The target is an EthD domain-containing protein from Massarineae.

Target sequence: MKFTLTHYRKAGRTHEEFMEWLVLVHLPKAIPIFQKHGITGYALFDTPATINDPFRQAIQQVNPTWEVADYDCFIEYTLPSVDTITNVMGDPEWIEAVSDQYDYVDVTKALLSVGTHTQYLAGGNVLSPPTIL

Starting minibinder sequence: SSAAERAAREIAEAMLREIKEASENDPELAEALLEEFGEEIAAVAQIIREAGGPENVNWLKVLYLLVQIYAAVKRLIRDFRARRDDRDDRDD

A model of the two together, with the target as the first chain:
Amino acid sequence: MKFTLTHYRKAGRTHEEFMEWLVLVHLPKAIPIFQKHGITGYALFDTPATINDPFRQAIQQVNPTWEVADYDCFIEYTLPSVDTITNVMGDPEWIEAVSDQYDYVDVTKALLSVGTHTQYLAGGNVLSPPTIL
Amino acid sequence: SSAAERAAREIAEAMLREIKEASENDPELAEALLEEFGEEIAAVAQIIREAGGPENVNWLKVLYLLVQIYAAVKRLIRDFRARRDDRDDRDD
Repeated sequence: MKFTLTHYRKAGRTHEEFMEWLVLVHLPKAIPIFQKHGITGYALFDTPATINDPFRQAIQQVNPTWEVADYDCFIEYTLPSVDTITNVMGDPEWIEAVSDQYDYVDVTKALLSVGTHTQYLAGGNVLSPPTIL
Repeated sequence: SSAAERAAREIAEAMLREIKEASENDPELAEALLEEFGEEIAAVAQIIREAGGPENVNWLKVLYLLVQIYAAVKRLIRDFRARRDDRDDRDD
């Protein structure tokens, strides 16, 4: 199954500062703990201003009632169950690994989901017929 | 209760015990902990109160917040004590 999480940076941080911390400081500590608990995938979706700001301006011209997301990143985990999330959070190694996260992440903001992921088209090829789920 | 509720309760109890023990006879550390974390701990308590019963609480959200707060509490206590130990060693 898939679990998704958004992050917003702490007030006073730049997007670039947050993403650098996430990738270079946080992830090296976090990934071994993810592997320990049976997480088999971690995918990071970045929103750099050089891409996202022109896109937001263009979308406002198409339909000003549409919103372009304002999170700094979107993370997709591949894991066996929701219990995996609880198991990671309760690990003493995890509590230590996130000791600096309070300085970089606005912990009051997140969108969370659980779901499934089916690829119907990848690399320009149809992979799964759009028939039965 | 759910696994997330049990984990949240265990972390909350561990955090509050560690804050109480760190604050005993140390008013400077007690003040630093209150200043840094008082509002966020109160916000978690408010989330629980507003739900109107444990079956209505978003325990995954509560667990996430408590993990972040507790990790930062442990770091602050450790850093605060390390600075004091360095001063005491120099003064003695």

All structures and changes in binding described here are computed predictions, not measurements.

Suppose the binder's glutamate 5 is changed to alanine, isoleucine 11 to glutamate and tyrosine 64 to phenylalanine. What happens to binding?

Result: It is predicted to weaken, so the starting design remains the baseline, the best so far. Beforehand, Tyr64 in helix 3 rests against the target's Met89 and Val107, while in helix 1 Ile11 grazes that methionine and Glu5 has no stable contact. The variant cannot be placed reliably on the target, leaving the cause open.

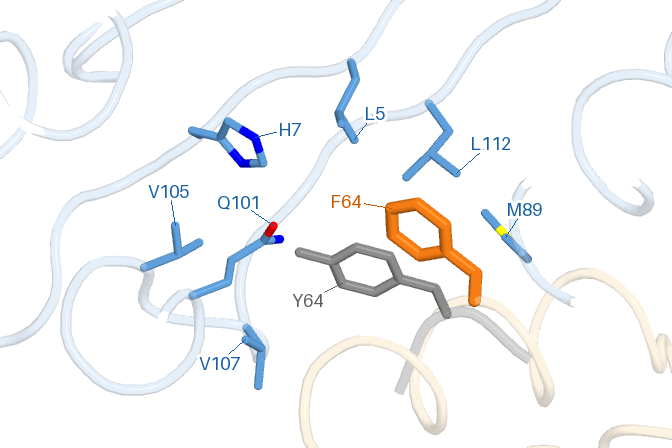
Tyrosine 64 to phenylalanine near target Met89 and Val107, with the old side chain gray, the new one orange and target residues blue. Only one of the repeated predictions is pictured each time, with dashes for its possible hydrogen bonds; the text counts only contacts that most of the models share.

Is binding increased, decreased or unchanged by mutating arginine 78 to lysine?

Result: Essentially unchanged in the prediction, and the baseline stays. Arg78 in helix 3 forms a salt bridge with target Glu96, whereas lysine finds no lasting partner. That bridge appears dispensable.

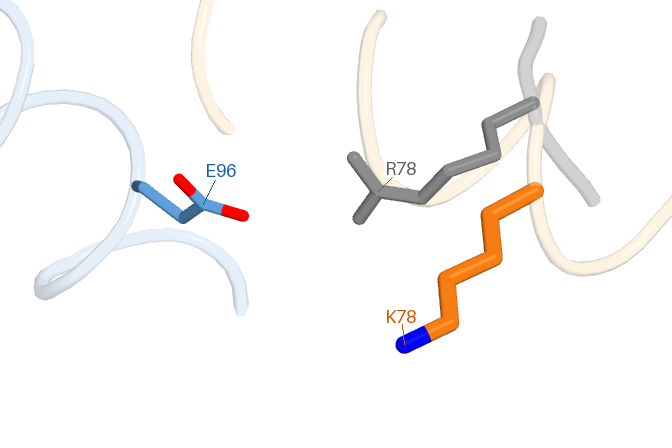
Arginine 78 to lysine, with target Glu96.

Does the arginine 75 to histidine variant bind less or more avidly than the baseline?

Result: Less avidly, by prediction. From helix 3, Arg75 hydrogen bonds to the backbone of target Ser99, lies against Ser99 and Asp100, and forms a salt bridge with Asp103. Histidine is shorter and mostly uncharged, so it probably cannot do all this, though its own placement is uncertain.

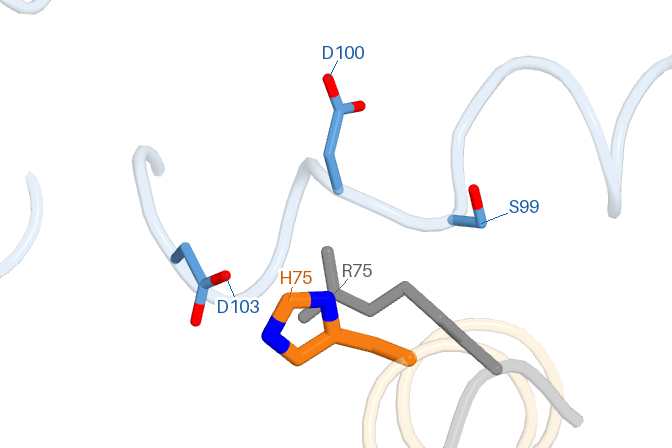
Arginine 75 to histidine, with target Ser99, Asp100 and Asp103.

What would you expect alanine 71 to lysine to do to binding?

Result: Probably weaken it greatly. Ala71 in helix 3 nestles against the target's Ile95 and Val98. No dependable model of the complex emerges with lysine, whose length and charge likely suit this close, nonpolar spot poorly.

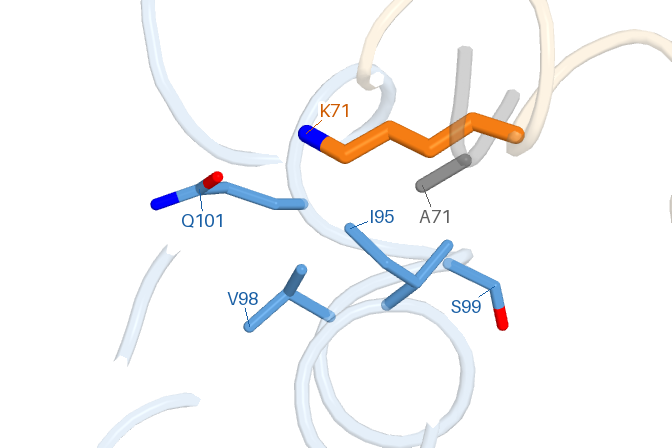
Alanine 71 to lysine, with target Ile95, Val98, Ser99 and Gln101.

Do phenylalanine 37 to tyrosine, leucine 63 to valine and alanine 71 to methionine together weaken or strengthen the association?

Result: They are predicted to weaken it greatly. In the baseline, Phe37 in helix 2 meets target Tyr102, and Leu63 in helix 3 covers target Thr86 and Met89. The variant has no trustworthy pose. Crowding at 71 is plausible even with an uncharged side chain, but the other mutations may contribute.

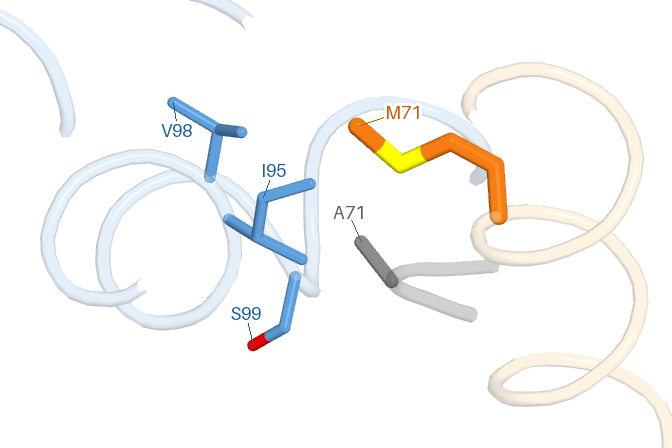
Alanine 71 to methionine, with target Ile95, Val98 and Ser99.

Is a variant with alanine 4 to isoleucine, leucine 60 to phenylalanine and tyrosine 70 to valine a poorer binder than the baseline?

Result: Yes, it is predicted to be poorer. Ala4 in helix 1 originally brushes target Thr86, while Leu60 and Tyr70 in helix 3 meet target Met89 and Ile95, respectively. Valine may be too short to replace the ring, but the variant's position is too uncertain to tell.

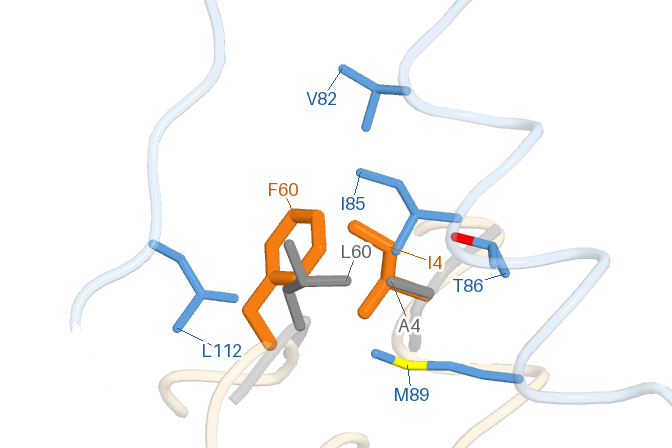
Leucine 60 to phenylalanine and alanine 4 to isoleucine, with target Val82, Ile85, Thr86 and Met89.

Suppose leucine 65 is mutated to isoleucine. What happens to binding?

Result: It is predicted to improve greatly, and this variant becomes the baseline. Both side chains touch target Val107 from helix 3, and the gains lie elsewhere. Binder Glu36 now meets target Tyr102, binder Tyr64 reaches target Leu5, and binder Lys61 hydrogen bonds to the backbone of target Ala110. Isoleucine branches closer to the backbone, which may let the binder seat better.

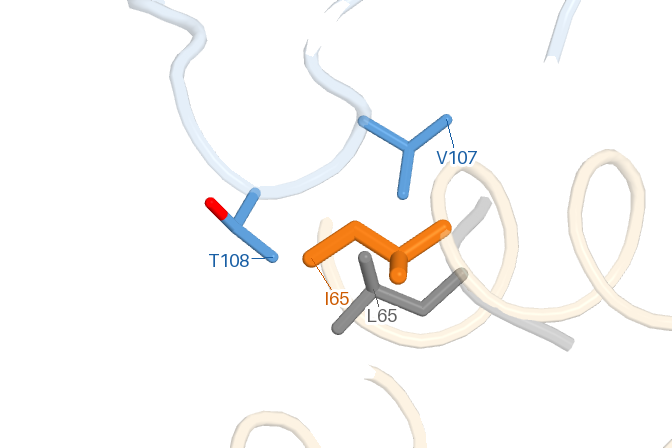
Leucine 65 to isoleucine, with target Val107 and Thr108.

How would you classify binding after lysine 61 to glycine: increased, decreased or unchanged?

Result: Sharply decreased in the prediction. Lys61 in helix 3 bonds to the target's Ala110 backbone and leans on its Leu112. Glycine loses the bond and only skims Leu112. Its flexibility may also loosen the helix.

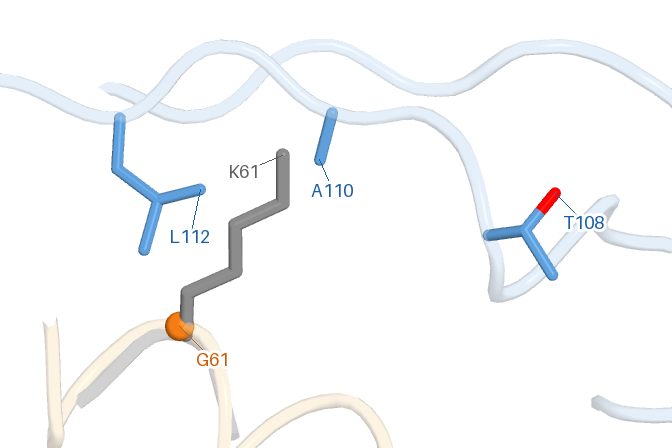
Lysine 61 to glycine, with target Thr108, Ala110 and Leu112.

With alanine 7 to lysine, alanine 43 to valine and glutamine 68 to asparagine, does the binder hold on less or more avidly?

Result: More avidly, by prediction, and all three carry forward. In helix 1, Lys7 lies against target Thr86 and Gly90, where alanine merely grazed Thr86. Val43 in helix 2 keeps the contact with target Thr108, and Asn68 in helix 3 preserves the hydrogen bond to target Gln101 and the contact with Val107.

Binder Leu60, Tyr64 and Ile65 gain target Phe3, Val107 and Thr108, respectively, although Tyr64 leaves Leu5. The shorter amide might allow a closer approach, but no single mutation can be credited.

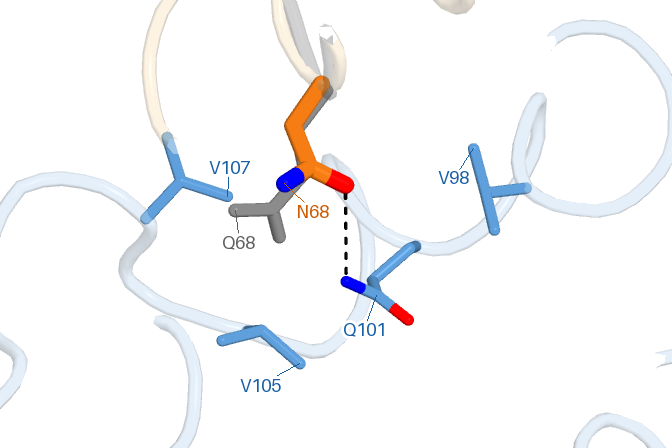
Glutamine 68 to asparagine, with target Gln101 and Val107.

What would you expect from isoleucine 11 to leucine, leucine 60 to phenylalanine and arginine 90 to aspartate?

Result: Probably weaker binding. Leu60 fits among target Phe3, Ile85 and Leu112, but phenylalanine meets Val82 instead. Binder Lys61 loses its hold on target Ala110 and Leu112, and binder Glu40 leaves target Thr108. Position 11 still just brushes target Ile95, and position 90, at the end of helix 3, has no stable contact either way. The ring may displace its neighbours in this setting.

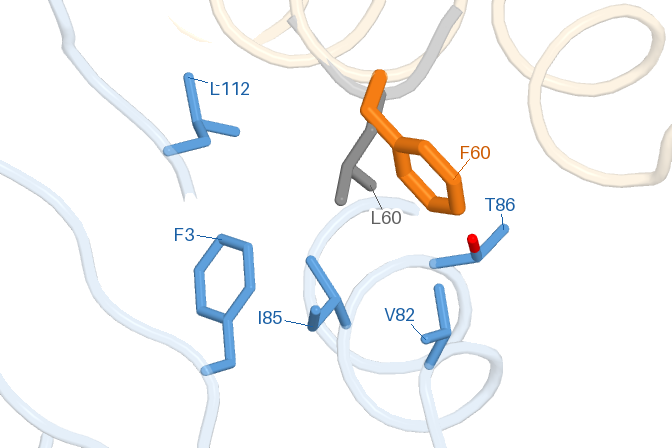
Leucine 60 to phenylalanine, with target Phe3, Val82, Ile85 and Leu112.

Do arginine 9 to glutamate, isoleucine 11 to leucine and leucine 66 to alanine weaken or strengthen the association?

Result: They weaken it in the prediction. Positions 9 in helix 1 and 66 in helix 3 have no lasting target contact before or after, and Leu11 adds only a faint touch of target Met89 to that of Ile95. The contacts do not explain the loss.

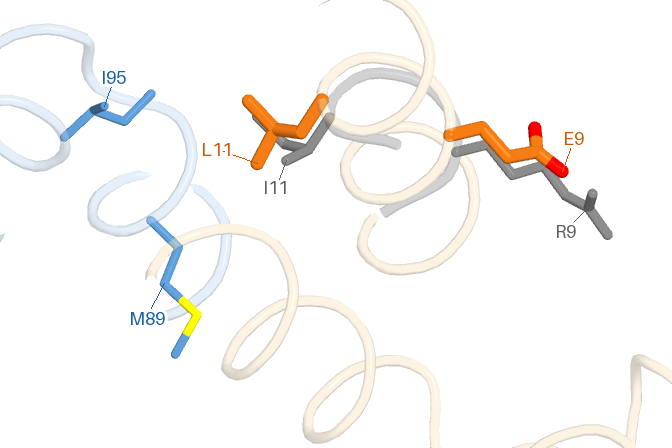
Isoleucine 11 to leucine and arginine 9 to glutamate, with target Met89 and Ile95.

Is the variant with valine 43 to serine, asparagine 68 to glutamine and arginine 78 to aspartate a poorer binder?

Result: Yes, by prediction. Small, polar Ser43 scarcely reaches target Thr108, and Asp78 replaces the salt bridge to target Glu96 with a like charge. Gln68 keeps asparagine's partners. Binder Glu40, Leu60 and Tyr64 lose target Thr108, Phe3 and Val107, despite gains at target Leu5 and Ser99. Since lysine gave up the same bridge without evident cost, its loss alone is an unlikely explanation.

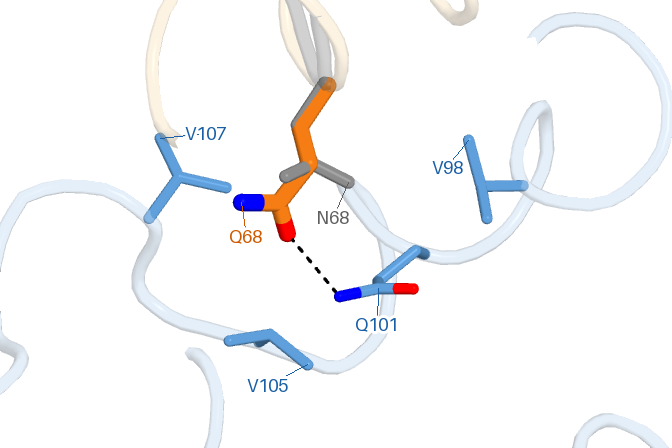
Asparagine 68 to glutamine, with target Gln101 and Val107.

Suppose alanine 14 is mutated to serine. What happens to binding?

Result: Probably little change, and the baseline stays. Neither side chain engages the target from this spot in helix 1. Binder Glu36 gains a hydrogen bond to target Tyr102, with no clear benefit.

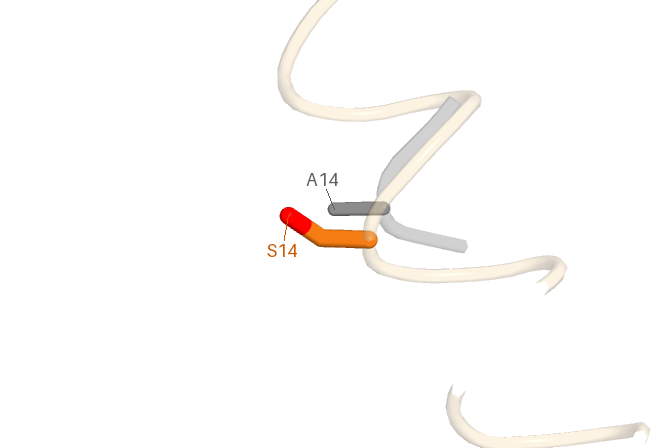
Alanine 14 to serine, with no target residue close enough to draw.

Is binding increased, decreased or unchanged by valine 43 to tyrosine, alanine 71 to methionine and arginine 75 to methionine?

Result: Greatly decreased in the prediction. Tyr43 still meets target Thr108, but Met71 trades target Val98 for Ser99, and Met75 loses arginine's bonds to target Ser99 and Asp103. Binder Glu36 and Glu40 lose interactions with target Tyr102, and binder Lys7 leaves target Gly90.

New backbone hydrogen bonds from binder Ala4 to target Asp83 and Thr86 do not compensate. Bulk at 71 and the lost charge at 75 are both plausible causes.

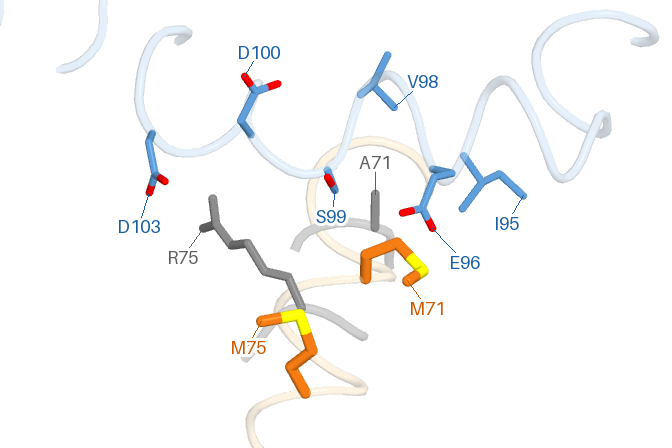
Alanine 71 to methionine and arginine 75 to methionine, with target Ile95, Val98, Ser99 and Asp103.

Does a variant with isoleucine 11 to leucine, alanine 30 to glycine and valine 73 to alanine bind less or more avidly?

Result: More avidly, by prediction, and all three enter the baseline. Leu11 now settles against target Thr86 and Gly90, where isoleucine only grazed Ile95. Binder Ala4 gains target Val82 and binder Tyr64 regains target Leu5, while binder Lys7, Leu60 and Lys61 ease off target Gly90, Phe3 and Leu112.

Positions 30 in helix 2 and 73 in helix 3 make no stable target contact. Leu11 also appeared in two poorer variants, so the smaller residues here may help by letting the helices shift.

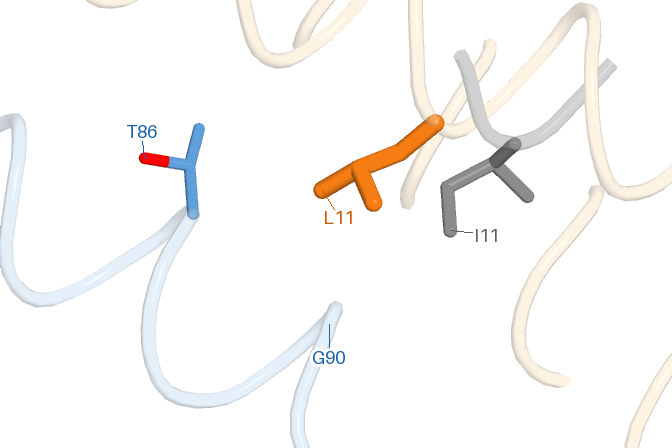
Isoleucine 11 to leucine, with the old binder laid onto the new pose beside target Thr86 and Gly90.

What would you expect from alanine 4 to glycine, alanine 8 to asparagine and valine 43 to isoleucine?

Result: Probably no real change, so none is kept. Gly4 gives up target Val82 and only skims Asp83. Asn8 in helix 1 turns a faint touch of target Thr86 into a hydrogen bond, and Ile43 keeps target Thr108. The gain and loss may cancel.

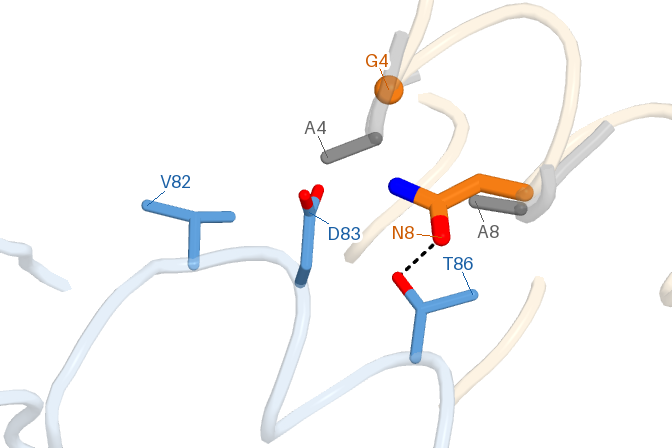
Alanine 4 to glycine and alanine 8 to asparagine, with target Val82, Asp83 and Thr86.

Does leucine 60 to phenylalanine, on its own, weaken or strengthen the association?

Result: Neither, in the prediction, and leucine stays. Leu60 now only brushes target Val82, Ile85, Thr86 and Leu112, whereas the ring rests firmly on Ile85 and Thr86. Phenylalanine is tolerated here, so the earlier losses may reflect its companion mutations or a different seating of the binder.

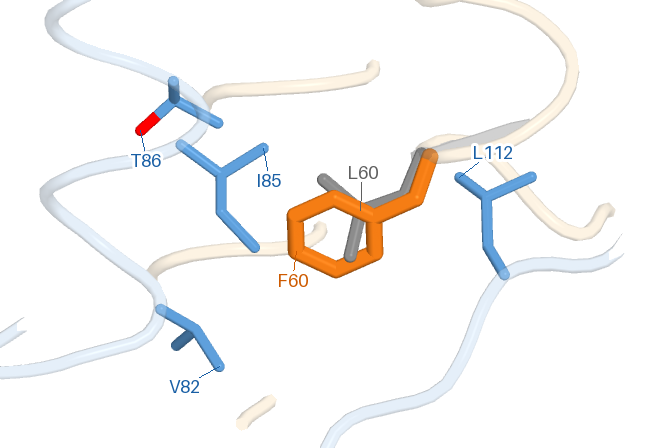
Leucine 60 to phenylalanine, with target Val82, Ile85, Thr86 and Leu112.

Is the variant with glutamate 36 to leucine, phenylalanine 37 to aspartate and lysine 61 to aspartate a poorer binder?

Result: Yes, it is predicted to be far poorer. In helix 2, Leu36 still touches target Tyr102 but the backbone hydrogen bond is gone, and Asp37 hardly reaches the ring that phenylalanine covered. Position 61 loses its faint touch of target Ala110 while still grazing Leu112, and binder Ile65 leaves target Thr108. Replacing an aromatic neighbour of Tyr102 with a small charged group may account for part of the loss.

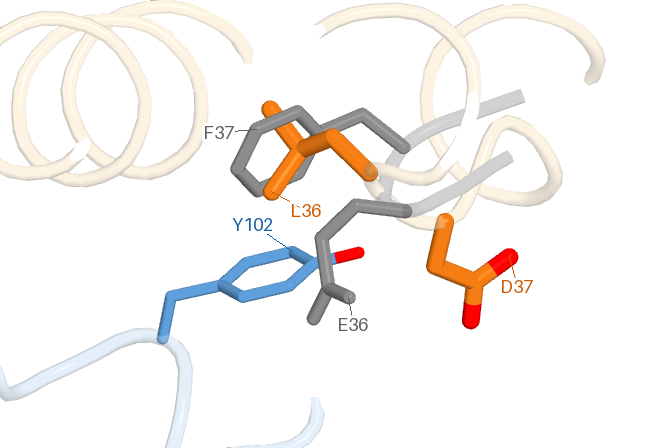
Glutamate 36 to leucine and phenylalanine 37 to aspartate, with target Tyr102.

Suppose serine 1 is mutated to aspartate, glutamate 36 to lysine and alanine 71 to glutamine. What happens to binding?

Result: It is predicted to weaken greatly. Asp1, at the binder's tip, loses serine's slight contact with target Val82 and Asp83. Lys36 keeps the backbone bond to target Tyr102 but no longer lies against it. Gln71, like methionine, exchanges target Val98 for Ser99.

Binder Tyr64 loses its hydrogen bond to target His7, and binder Ile65 and Ala72 leave target Thr108 and Tyr102. New contacts from binder Ala4, Lys7 and Ile69 do not make up for this. A larger residue at 71 may again be pushing helix 3 out of place.

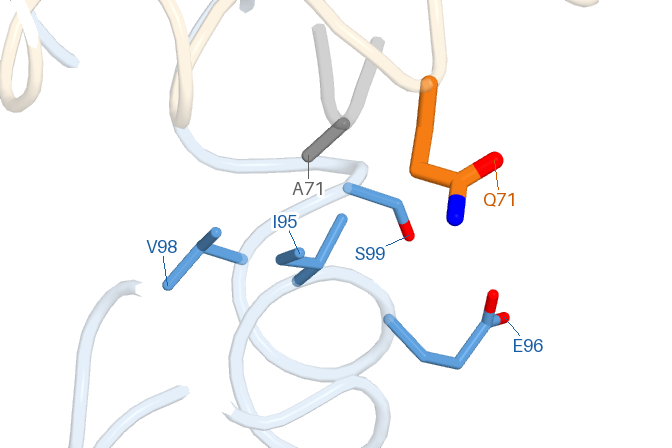
Alanine 71 to glutamine, with target Ile95, Val98 and Ser99.

The best design is the baseline reached with isoleucine 11 to leucine, alanine 30 to glycine and valine 73 to alanine. It also carries Lys7, Val43, Ile65 and Asn68. It is predicted to bind far better than the start, with a confidently modelled interface.

Final sequence: SSAAERKARELAEAMLREIKEASENDPELGEALLEEFGEEIAVVAQIIREAGGPENVNWLKVLYILVNIYAAAKRLIRDFRARRDDRDDRDD

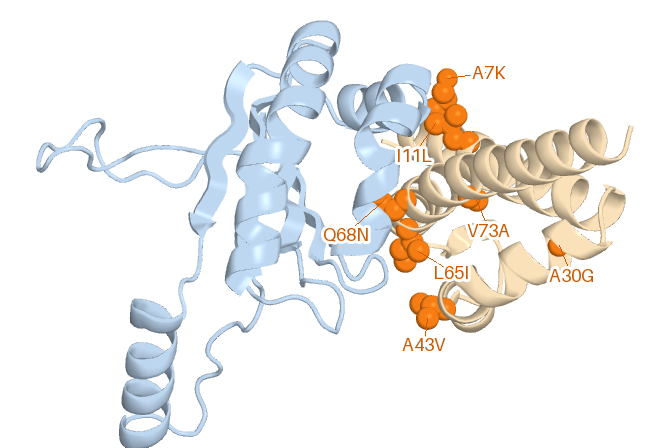
The whole final complex, with the target pale blue, the binder pale orange and side chains that differ from the start as orange spheres.

The predictions favor a binder whose helix 3 fits closely against this target. They prefer isoleucine to leucine at 65, beside target Val107 and Thr108, and tiny alanine at 71, against target Ile95 and Val98. Arg75 supplies reach and charge for the target's Ser99 backbone and Asp103. Nonpolar Leu63 and Val67 cover target Met89, as does Tyr64, which also bonds to target His7, while the amide of Asn68 pairs with target Gln101.

From helix 2, Glu36, aromatic Phe37 and Glu40 surround target Tyr102, and valine or isoleucine at 43 suits target Thr108. From helix 1, Lys7 and Leu11 cover target Thr86, though neither was tested alone. Lysine at 78, serine at 14 and, in the best design, phenylalanine at 60 are tolerated.

The predictions argue against glycine at 61, histidine at 75 and lysine at 71. With less certainty, because other mutations came along, they also disfavor methionine at 75, methionine or glutamine at 71, and aspartate in place of the ring at 37.